User: The target is the alpha subunit of geranylgeranyl transferase type-2 from Tremellomycetes, or possibly one domain of it.

Target sequence: MHGVKRTKVSPEAAEAKRLKELGKIQAYLTLEEDVLARDYSPEALKKTTELLDLNPEFYTVWNYRRHILTREIVALLGADLRLTVAYLKVHPKVYWIWTHRMWCLENIPRGPGDTEGWRNEMWKVEFGLVEKLLESDARNFHAWGYRRYILRSLPETAEKRTPQDELKYTTRKIEASFSNFSAWHYRTKLLGKMFEDMTPEQIAEKKDEGELHVLEA

Starting minibinder: GESLLEELLRFFRENGFERYAVFFRQFKYVPPKSLGPDDVKDFFEDFVDFLKDMGMSDDQIEELRKLLQRLMDSSDSDAELLLAFFEYFSR

The two are predicted to dock like this:
């Protein structure tokens, strides 16, 4: 077992090993610079492959590689988010454009590290978009359905809209146009959901206030 | 014997759209603005457009338009027509 002698290292072999280890250190320092510069290019991806060939146990290189790949996926899906918004401006009642956009949003990966911050911003931007779409055409039934979808998808850390906030929003839309049946339909679904969440005592109180009488039928 | 409003409700029942009559119960709690000229016609056209979005076929829409036109022709007062319409469907 202990018959393996320590190999004498010539001065030339010791220097070659030292230079090889310095090369590895320099490669890691370059990687650290790339991470700080947030370089997510194809060249950065290739560099991670070269580093992993040298040492596949460096988990930070694997982490960086996942960041690069995630950014590429996000960029592709982001391009189709821009595409679908452009198409909705011309074809706002084509169901398949709305479903493709929802699919894009659902497939955007969590970001590395702070997975909630990335997705939280995405949904906040999307809520702003649906608000603008309803300002442009308050009668678009698809946009009202999309509003429900976005509200269900908002993260726990986002400011939540209460059912009362949504009642007020529908009231403003109906006051602007009494014949906005899409807003009435949304309001009816909203009131139905509110009844499901109420105790019998709460329902009786709201009936006395006259807010929920429409759902007695 | 059957009134035009009863005929309209039967049309909704027979075509699976009765659930949309419940919208009109909410008018008691969100009073409408005063009605201008053509408000009744515009109201019914917007209602038809909404029902198209909800999947009512072209044939069903044609039948509905005929019923709504007969309803509009049956009244001298647009405000009274809308009030009667809302009171009937809000019961």
């Amino acid at each position: 077992m202990h018959g393996v002698k320590r190999t004498k290292v010539s001065p030339e072999a010791a220097e070659a090993k030292r230079l090889k280890e310095l090369g590895k250190i320099q490669a890691y320092l370059t990687l650290e610079e790339d991470v700080l510069a947030r370089d997510y290019s194809p060249e950065a991806l290739k560099k991670t492959t070269e580093l992993l060939d040298l040492n596949p146990e460096f988990y930070t290189v694997w982490n960086y590689r996942r960041h690069i790949l995630t950014r590429e996926i996000v960029a592709l899906l982001g391009a189709d988010l821009r595409l679908t918004v452009a198409y909705l401006k011309v074809h706002p009642k084509v169901y398949w454009i709305w479903t493709h956009r929802m699919w894009c949003l659902e497939n955007i990966p969590r970001g590395p590290g702070d997975t909630e911050g990335w997705r939280n911003e995405m949904w906040k931007v999307e809520f702003g978009l649906v608000e603008k779409l309803l300002e442009s055409d308050a009668r678009n039934f698809h946009a009202w359905g999309y509003r429900r979808y976005i509200l269900r998808s908002l993260p726990e850390t986002a400011e939540k809209r209460t059912p009362q906030d949504e009642l007020k929003y529908t009231t403003r839309k109906i006051e602007a146009s009494f014949s906005n049946f899409s807003a009435w339909h949304y309001r009816t679904k909203l009131l139905g959901k509110m009844f499901e969440d109420m105790t019998p005592e709460q329902i009786a109180e709201k009936k006395d206030e006259g807010e929920l009488h429409v759902l007695e039928a | 014997g059957e009134s035009l409003l009863e005929e309209l409700l039967r049309f909704f029942r027979e075509n699976g759209f009765e659930r949309y009559a419940v919208f009109f119960r909410q008018f008691k709690y969100v009073p409408p603005k005063s009605l201008g000229p053509d408000d009744v016609k515009d109201f019914f056209e917007d209602f038809v457009d909404f029902l198209k979005d909800m999947g009512m076929s072209d044939d069903q829409i044609e039948e509905l338009r005929k019923l709504l036109q007969r309803l509009m022709d049956s009244s001298d007062s647009d405000a009274e027509l809308l009030l009667a319409f809302f009171e009937y469907f809000s019961r």

Where does the binder sit?

Reply: Mainly its second and third helices cover an aromatic patch formed by target F178, F181, W184 and H185, with R139 and F141 nearby. The binder has 91 residues, so every higher number here belongs to the target. All structures and binding effects are computed and would need experiments to confirm them.

User: I claim F47H improves on the starting design, our first baseline. Do you agree?

Reply: No, predicted binding is worse. Binder F47, in helix 3, rests against target F181, whereas the histidine variant has no reliable pose. Histidine may be too polar for this spot.

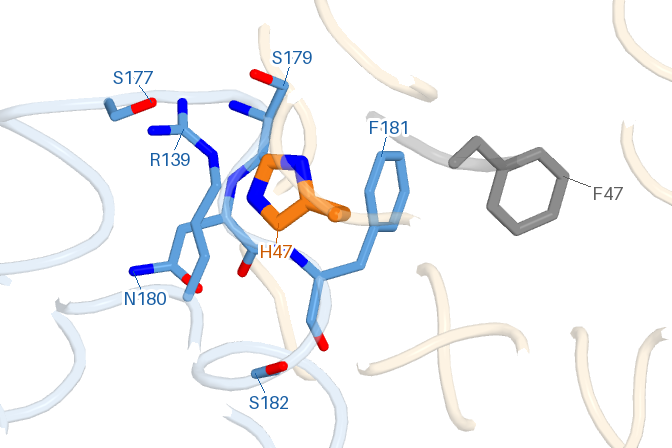
F47H is overlaid on the earlier pose near target F181, with the old side chain gray, the new one orange and target residues blue. The close-ups each come from a single predicted structure, whose polar contacts are dashed; the text follows the consensus of the predictions, so the two can differ.

User: Which way does binding move with M54E?

Reply: Downward, in the prediction. M54 in helix 3 touches target F141, and with glutamate the binder cannot be placed confidently. A charge probably suits that aromatic neighbor poorly.

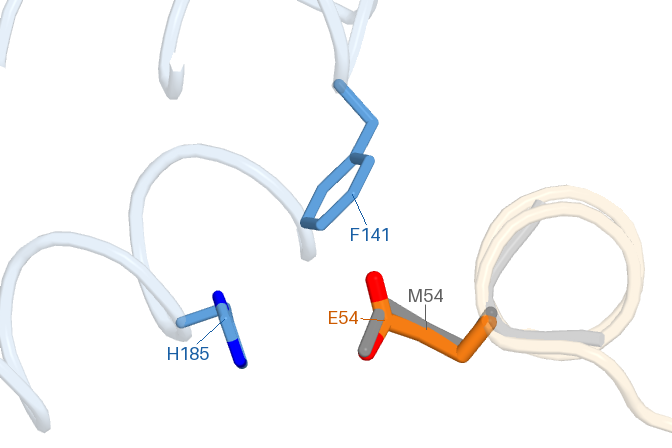
M54E is overlaid on the earlier pose beside target F141 and H185.

User: What does V30L/F86I do?

Reply: It greatly strengthens predicted binding and becomes the baseline. Loop residue V30 touches only target W184, while the longer leucine also reaches I174 and R187. In helix 5, F86 meets target F178, but I86 has no consistent partner; binder F24 also loses F181. Better filling by leucine is a plausible cause, though neither substitution is tested alone.

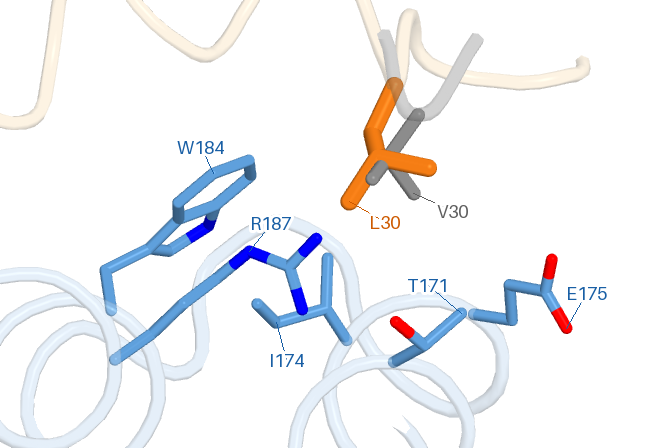
V30L is shown with target I174, W184 and R187.

User: Imagine the baseline with only L30F changed. How does affinity compare?

Reply: It is predicted to be lower. Phenylalanine keeps target W184 and R187 but loses I174, while binder F50 gains F141. A flat ring seems to fit here less well than branched leucine.

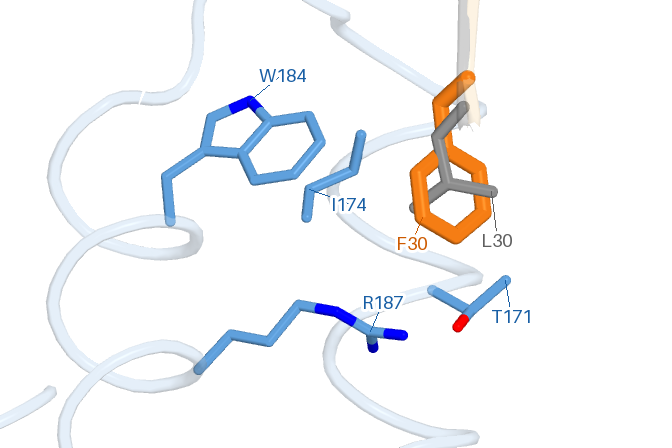
L30F is shown among target I174, W184 and R187.

User: Is P32Y/D53L going to bind worse?

Reply: Yes, far worse by prediction. In the baseline, loop residue P32 lies against target F178, and D53 in helix 3 against F141. The variant has no dependable pose, so contacts cannot explain the loss.

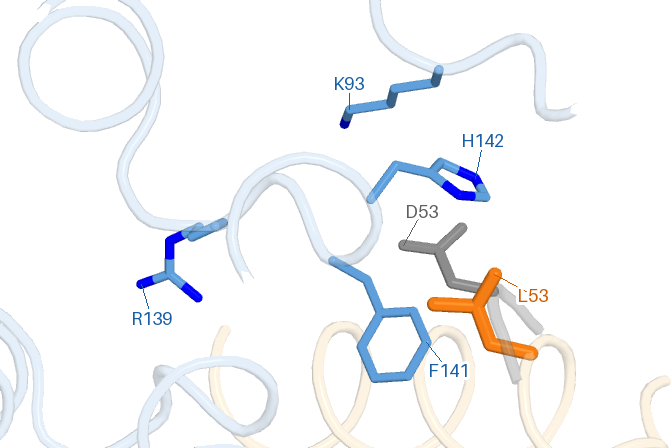
D53L is shown near target K93, R139 and F141.

User: Does F27Y tend to improve or spoil binding?

Reply: It tends to spoil modelled binding. This helix 2 ring still touches target F178 and W184, and tyrosine adds hydrogen bonds to W184 and the F178 backbone. Those bonds may not repay the cost of taking a hydroxyl out of water.

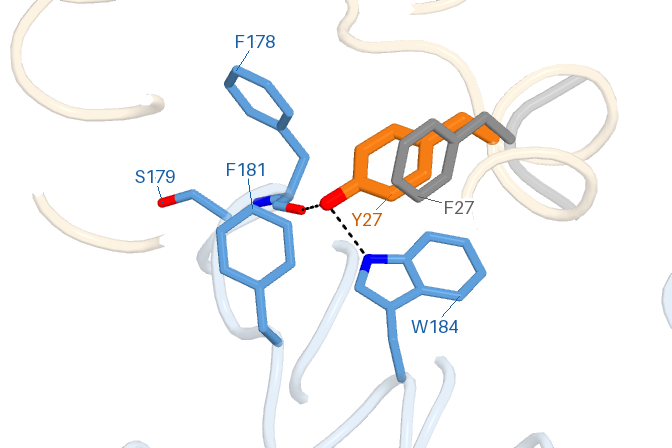
F27Y is shown with target F178 and W184.

User: Suppose I say D46F beats the baseline. Agree or disagree?

Reply: Disagree; predicted binding is much weaker. D46 in helix 3 forms a salt bridge with target R139 and a hydrogen bond to S179. A phenylalanine side chain can make neither, which may be why no convincing pose emerges.

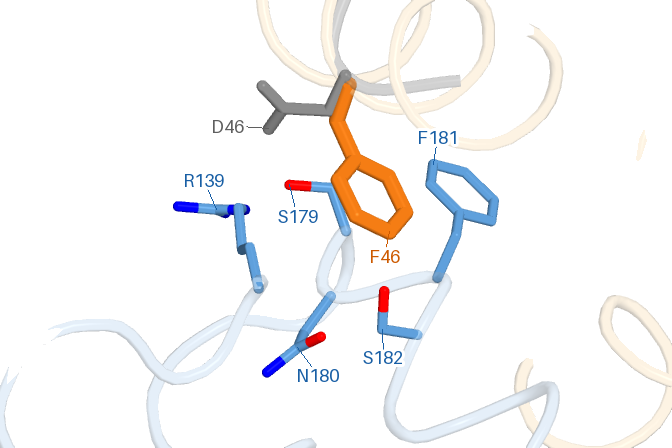
D46F is overlaid on the earlier pose near target R139 and S179.

User: In which direction does Q26I/P32W take binding?

Reply: Downward, as computed. Q26 in helix 2 hydrogen-bonds to target R187 and T188 and touches W184 and V214; isoleucine retains only W184. W32 meets target F178 as proline does, but binder F27 and F43 lose that ring while L30 and P31 gain it. Either the missing bonds or the rearrangement could be responsible.

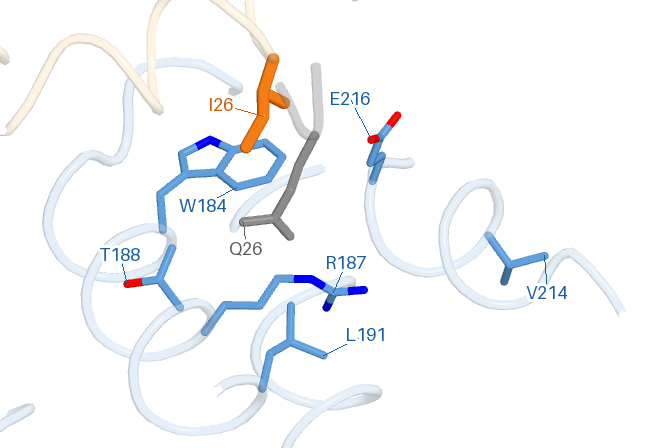
Q26I is shown with target W184, R187, T188 and V214.

User: What happens with Q26R/D53P?

Reply: Predicted binding weakens sharply, and the pose is uncertain. Arginine may not fit where Q26 bonds to target R187 and T188, and could repel R187. Proline may disturb helix 3 beside target F141. Their effects cannot be separated.

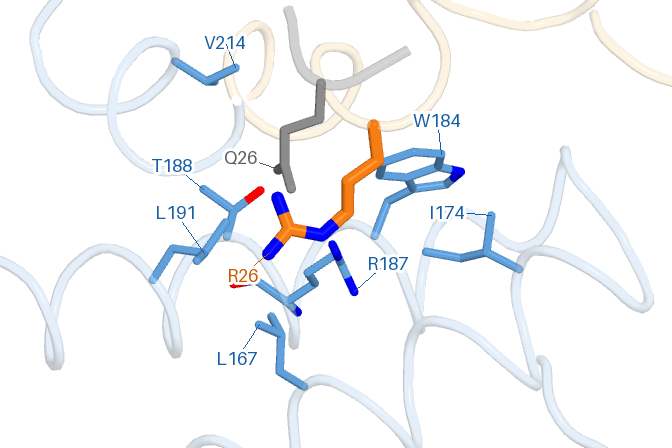
Q26R is overlaid on the earlier pose near target W184, R187 and T188.

User: Picture a variant differing only by F47L. How would its affinity compare?

Reply: Expected affinity is higher, so F47L joins V30L/F86I in the baseline. Leucine keeps the contact with target F181, and binder L30 gains T171. Together with the histidine result, this suggests position 47 needs a hydrophobic group but no ring.

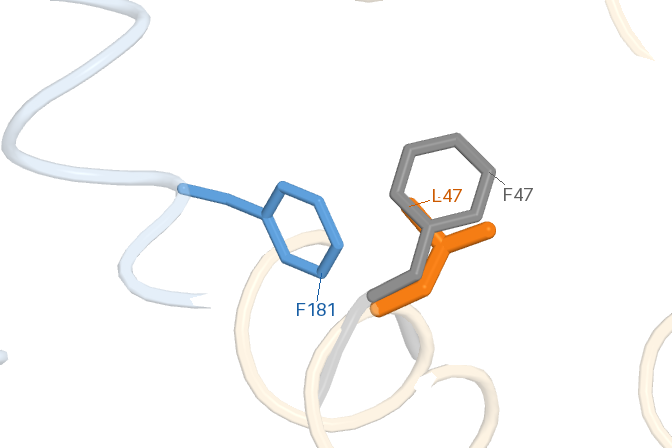
F47L is shown beside target F181.

User: Will F27Q bind worse?

Reply: Yes, the predicted loss is large. F27 now touches target F178, F181 and W184; glutamine keeps only F178, adding a hydrogen bond to its backbone. Binder K33 also loses a salt bridge to target E175. Again, polar bonding appears a poor exchange for a nonpolar ring.

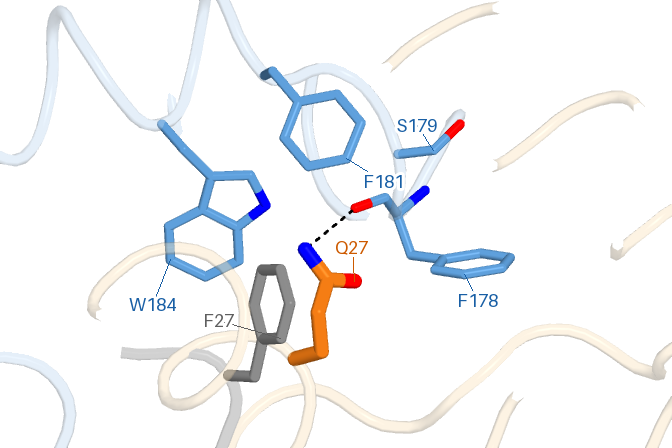
F27Q is shown with target F178, F181 and W184.

User: Does R25Q/F50W help or harm binding?

Reply: It harms computed binding severely. R25 in helix 2 has no regular target partner in the baseline, whereas F50 in helix 3 nestles against F181, S182 and H185. Tryptophan could be too bulky, but with paired substitutions and no trustworthy pose, that remains a guess.

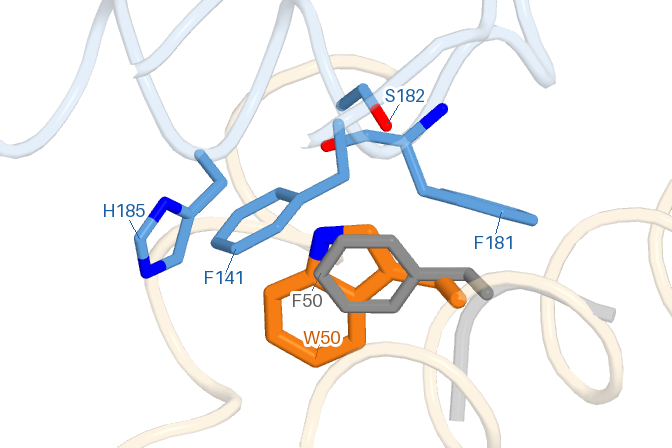
F50W is overlaid on the earlier pose near target F181, S182 and H185.

User: My claim is that L30Q/D46I binds better. Do you agree?

Reply: No, it is predicted to bind far worse, with no settled pose. Glutamine puts a polar group where L30 meets target T171, I174 and W184, and isoleucine removes the carboxylate that engages R139 and S179. Both could contribute.

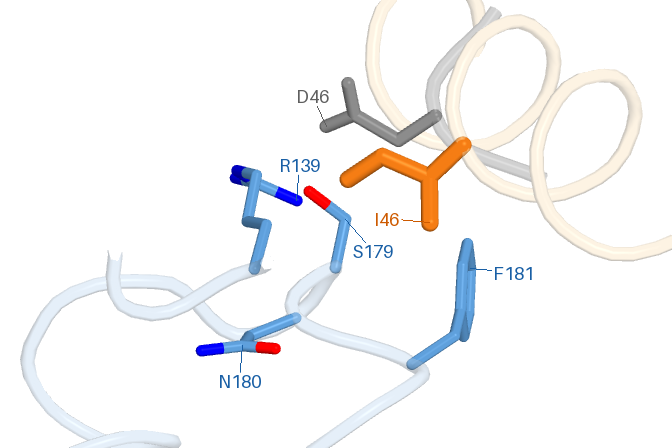
D46I is overlaid on the earlier pose beside target R139 and S179.

User: Where does binding go with Y29Q/F43Y?

Reply: Steeply downward in the model. Y29 in helix 2 touches target H213 and V214, while glutamine keeps only H213. In helix 3, Y43 preserves the contacts with target F178, S179 and F181, although burying its hydroxyl may be costly. The salt bridge from binder K33 to E175 also disappears. The contacts single out neither substitution.

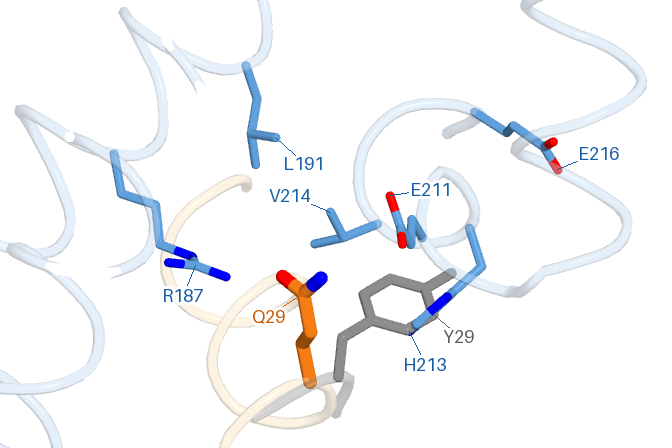
Y29Q is shown with target H213 and V214.

User: What does F27Y/D46Y do to binding?

Reply: It greatly weakens predicted binding and leaves the pose unresolved. F27Y, against the target's aromatic patch, is already unfavorable alone on an earlier baseline. Losing the bonds from D46 to target R139 and S179 probably adds to the damage.

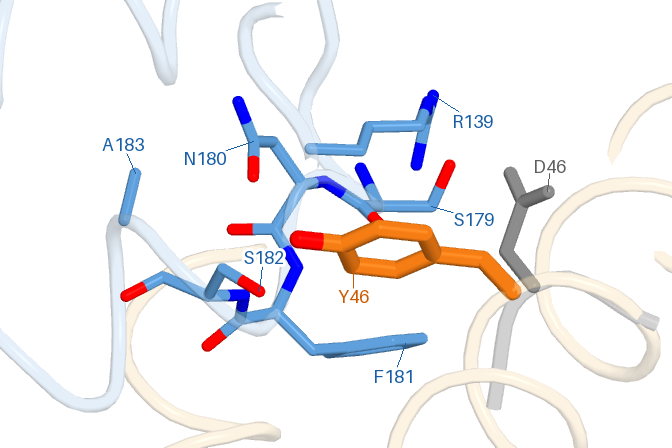
D46Y is overlaid on the earlier pose near target R139, S179 and F181.

User: Imagine changing only Y20M/F23I. How does affinity compare?

Reply: Predicted affinity is higher, making this the baseline. Both positions lie in helix 2. Y20 touches target H185, while methionine has no lasting contact; I23 keeps W184 and H185 but gives up F181. Binder Q26 and Y29 gain hydrogen bonds to the backbones of target W184 and G210, respectively. Smaller side chains may let the helix settle better, though their separate contributions are unknown.

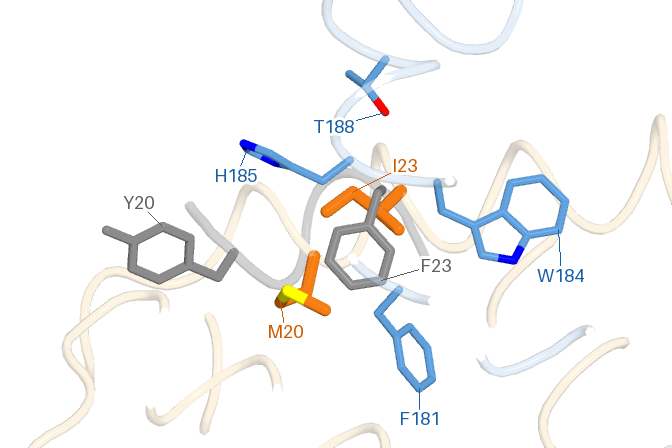
Y20M and F23I are shown with target F181, W184, H185 and T188.

User: Which design is best overall?

Reply: The one carrying Y20M/F23I/V30L/F47L/F86I. It is predicted to bind far better than the start, with a confidently modelled interface in which I86 does touch target F178.

Final sequence: GESLLEELLRFFRENGFERMAVIFRQFKYLPPKSLGPDDVKDFFEDLVDFLKDMGMSDDQIEELRKLLQRLMDSSDSDAELLLAFIEYFSR

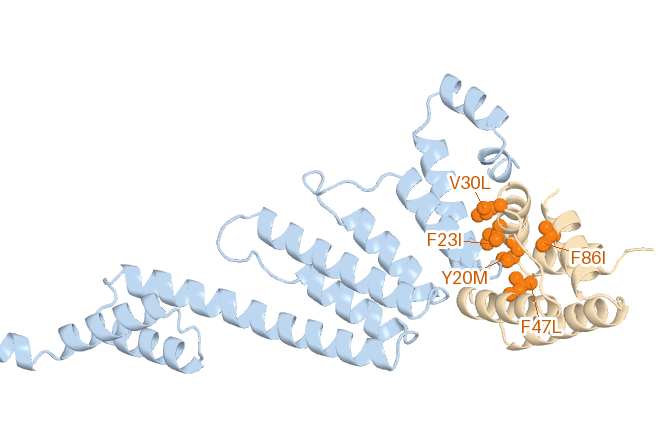
The final complex shows the target in pale blue and the binder in pale orange, with side chains that differ from the start as orange spheres.

User: What does this target want from a binder?

Reply: The predictions favor well-fitted nonpolar side chains on its aromatic patch: binder F27 against F178 and W184, L30 against I174 and W184, and L47 against F181. They also favor keeping D46 to pair with target R139 and S179. Paired substitutions give less direct support for keeping hydrogen-bonding Q26 and aromatic Y29, F43 and F50, and for smaller hydrophobic residues at 20 and 23.

They disfavor polar groups at binder positions 27 and 47, a negative charge at 54, a bulky ring at 30, and hydrophobic or aromatic replacements for D46.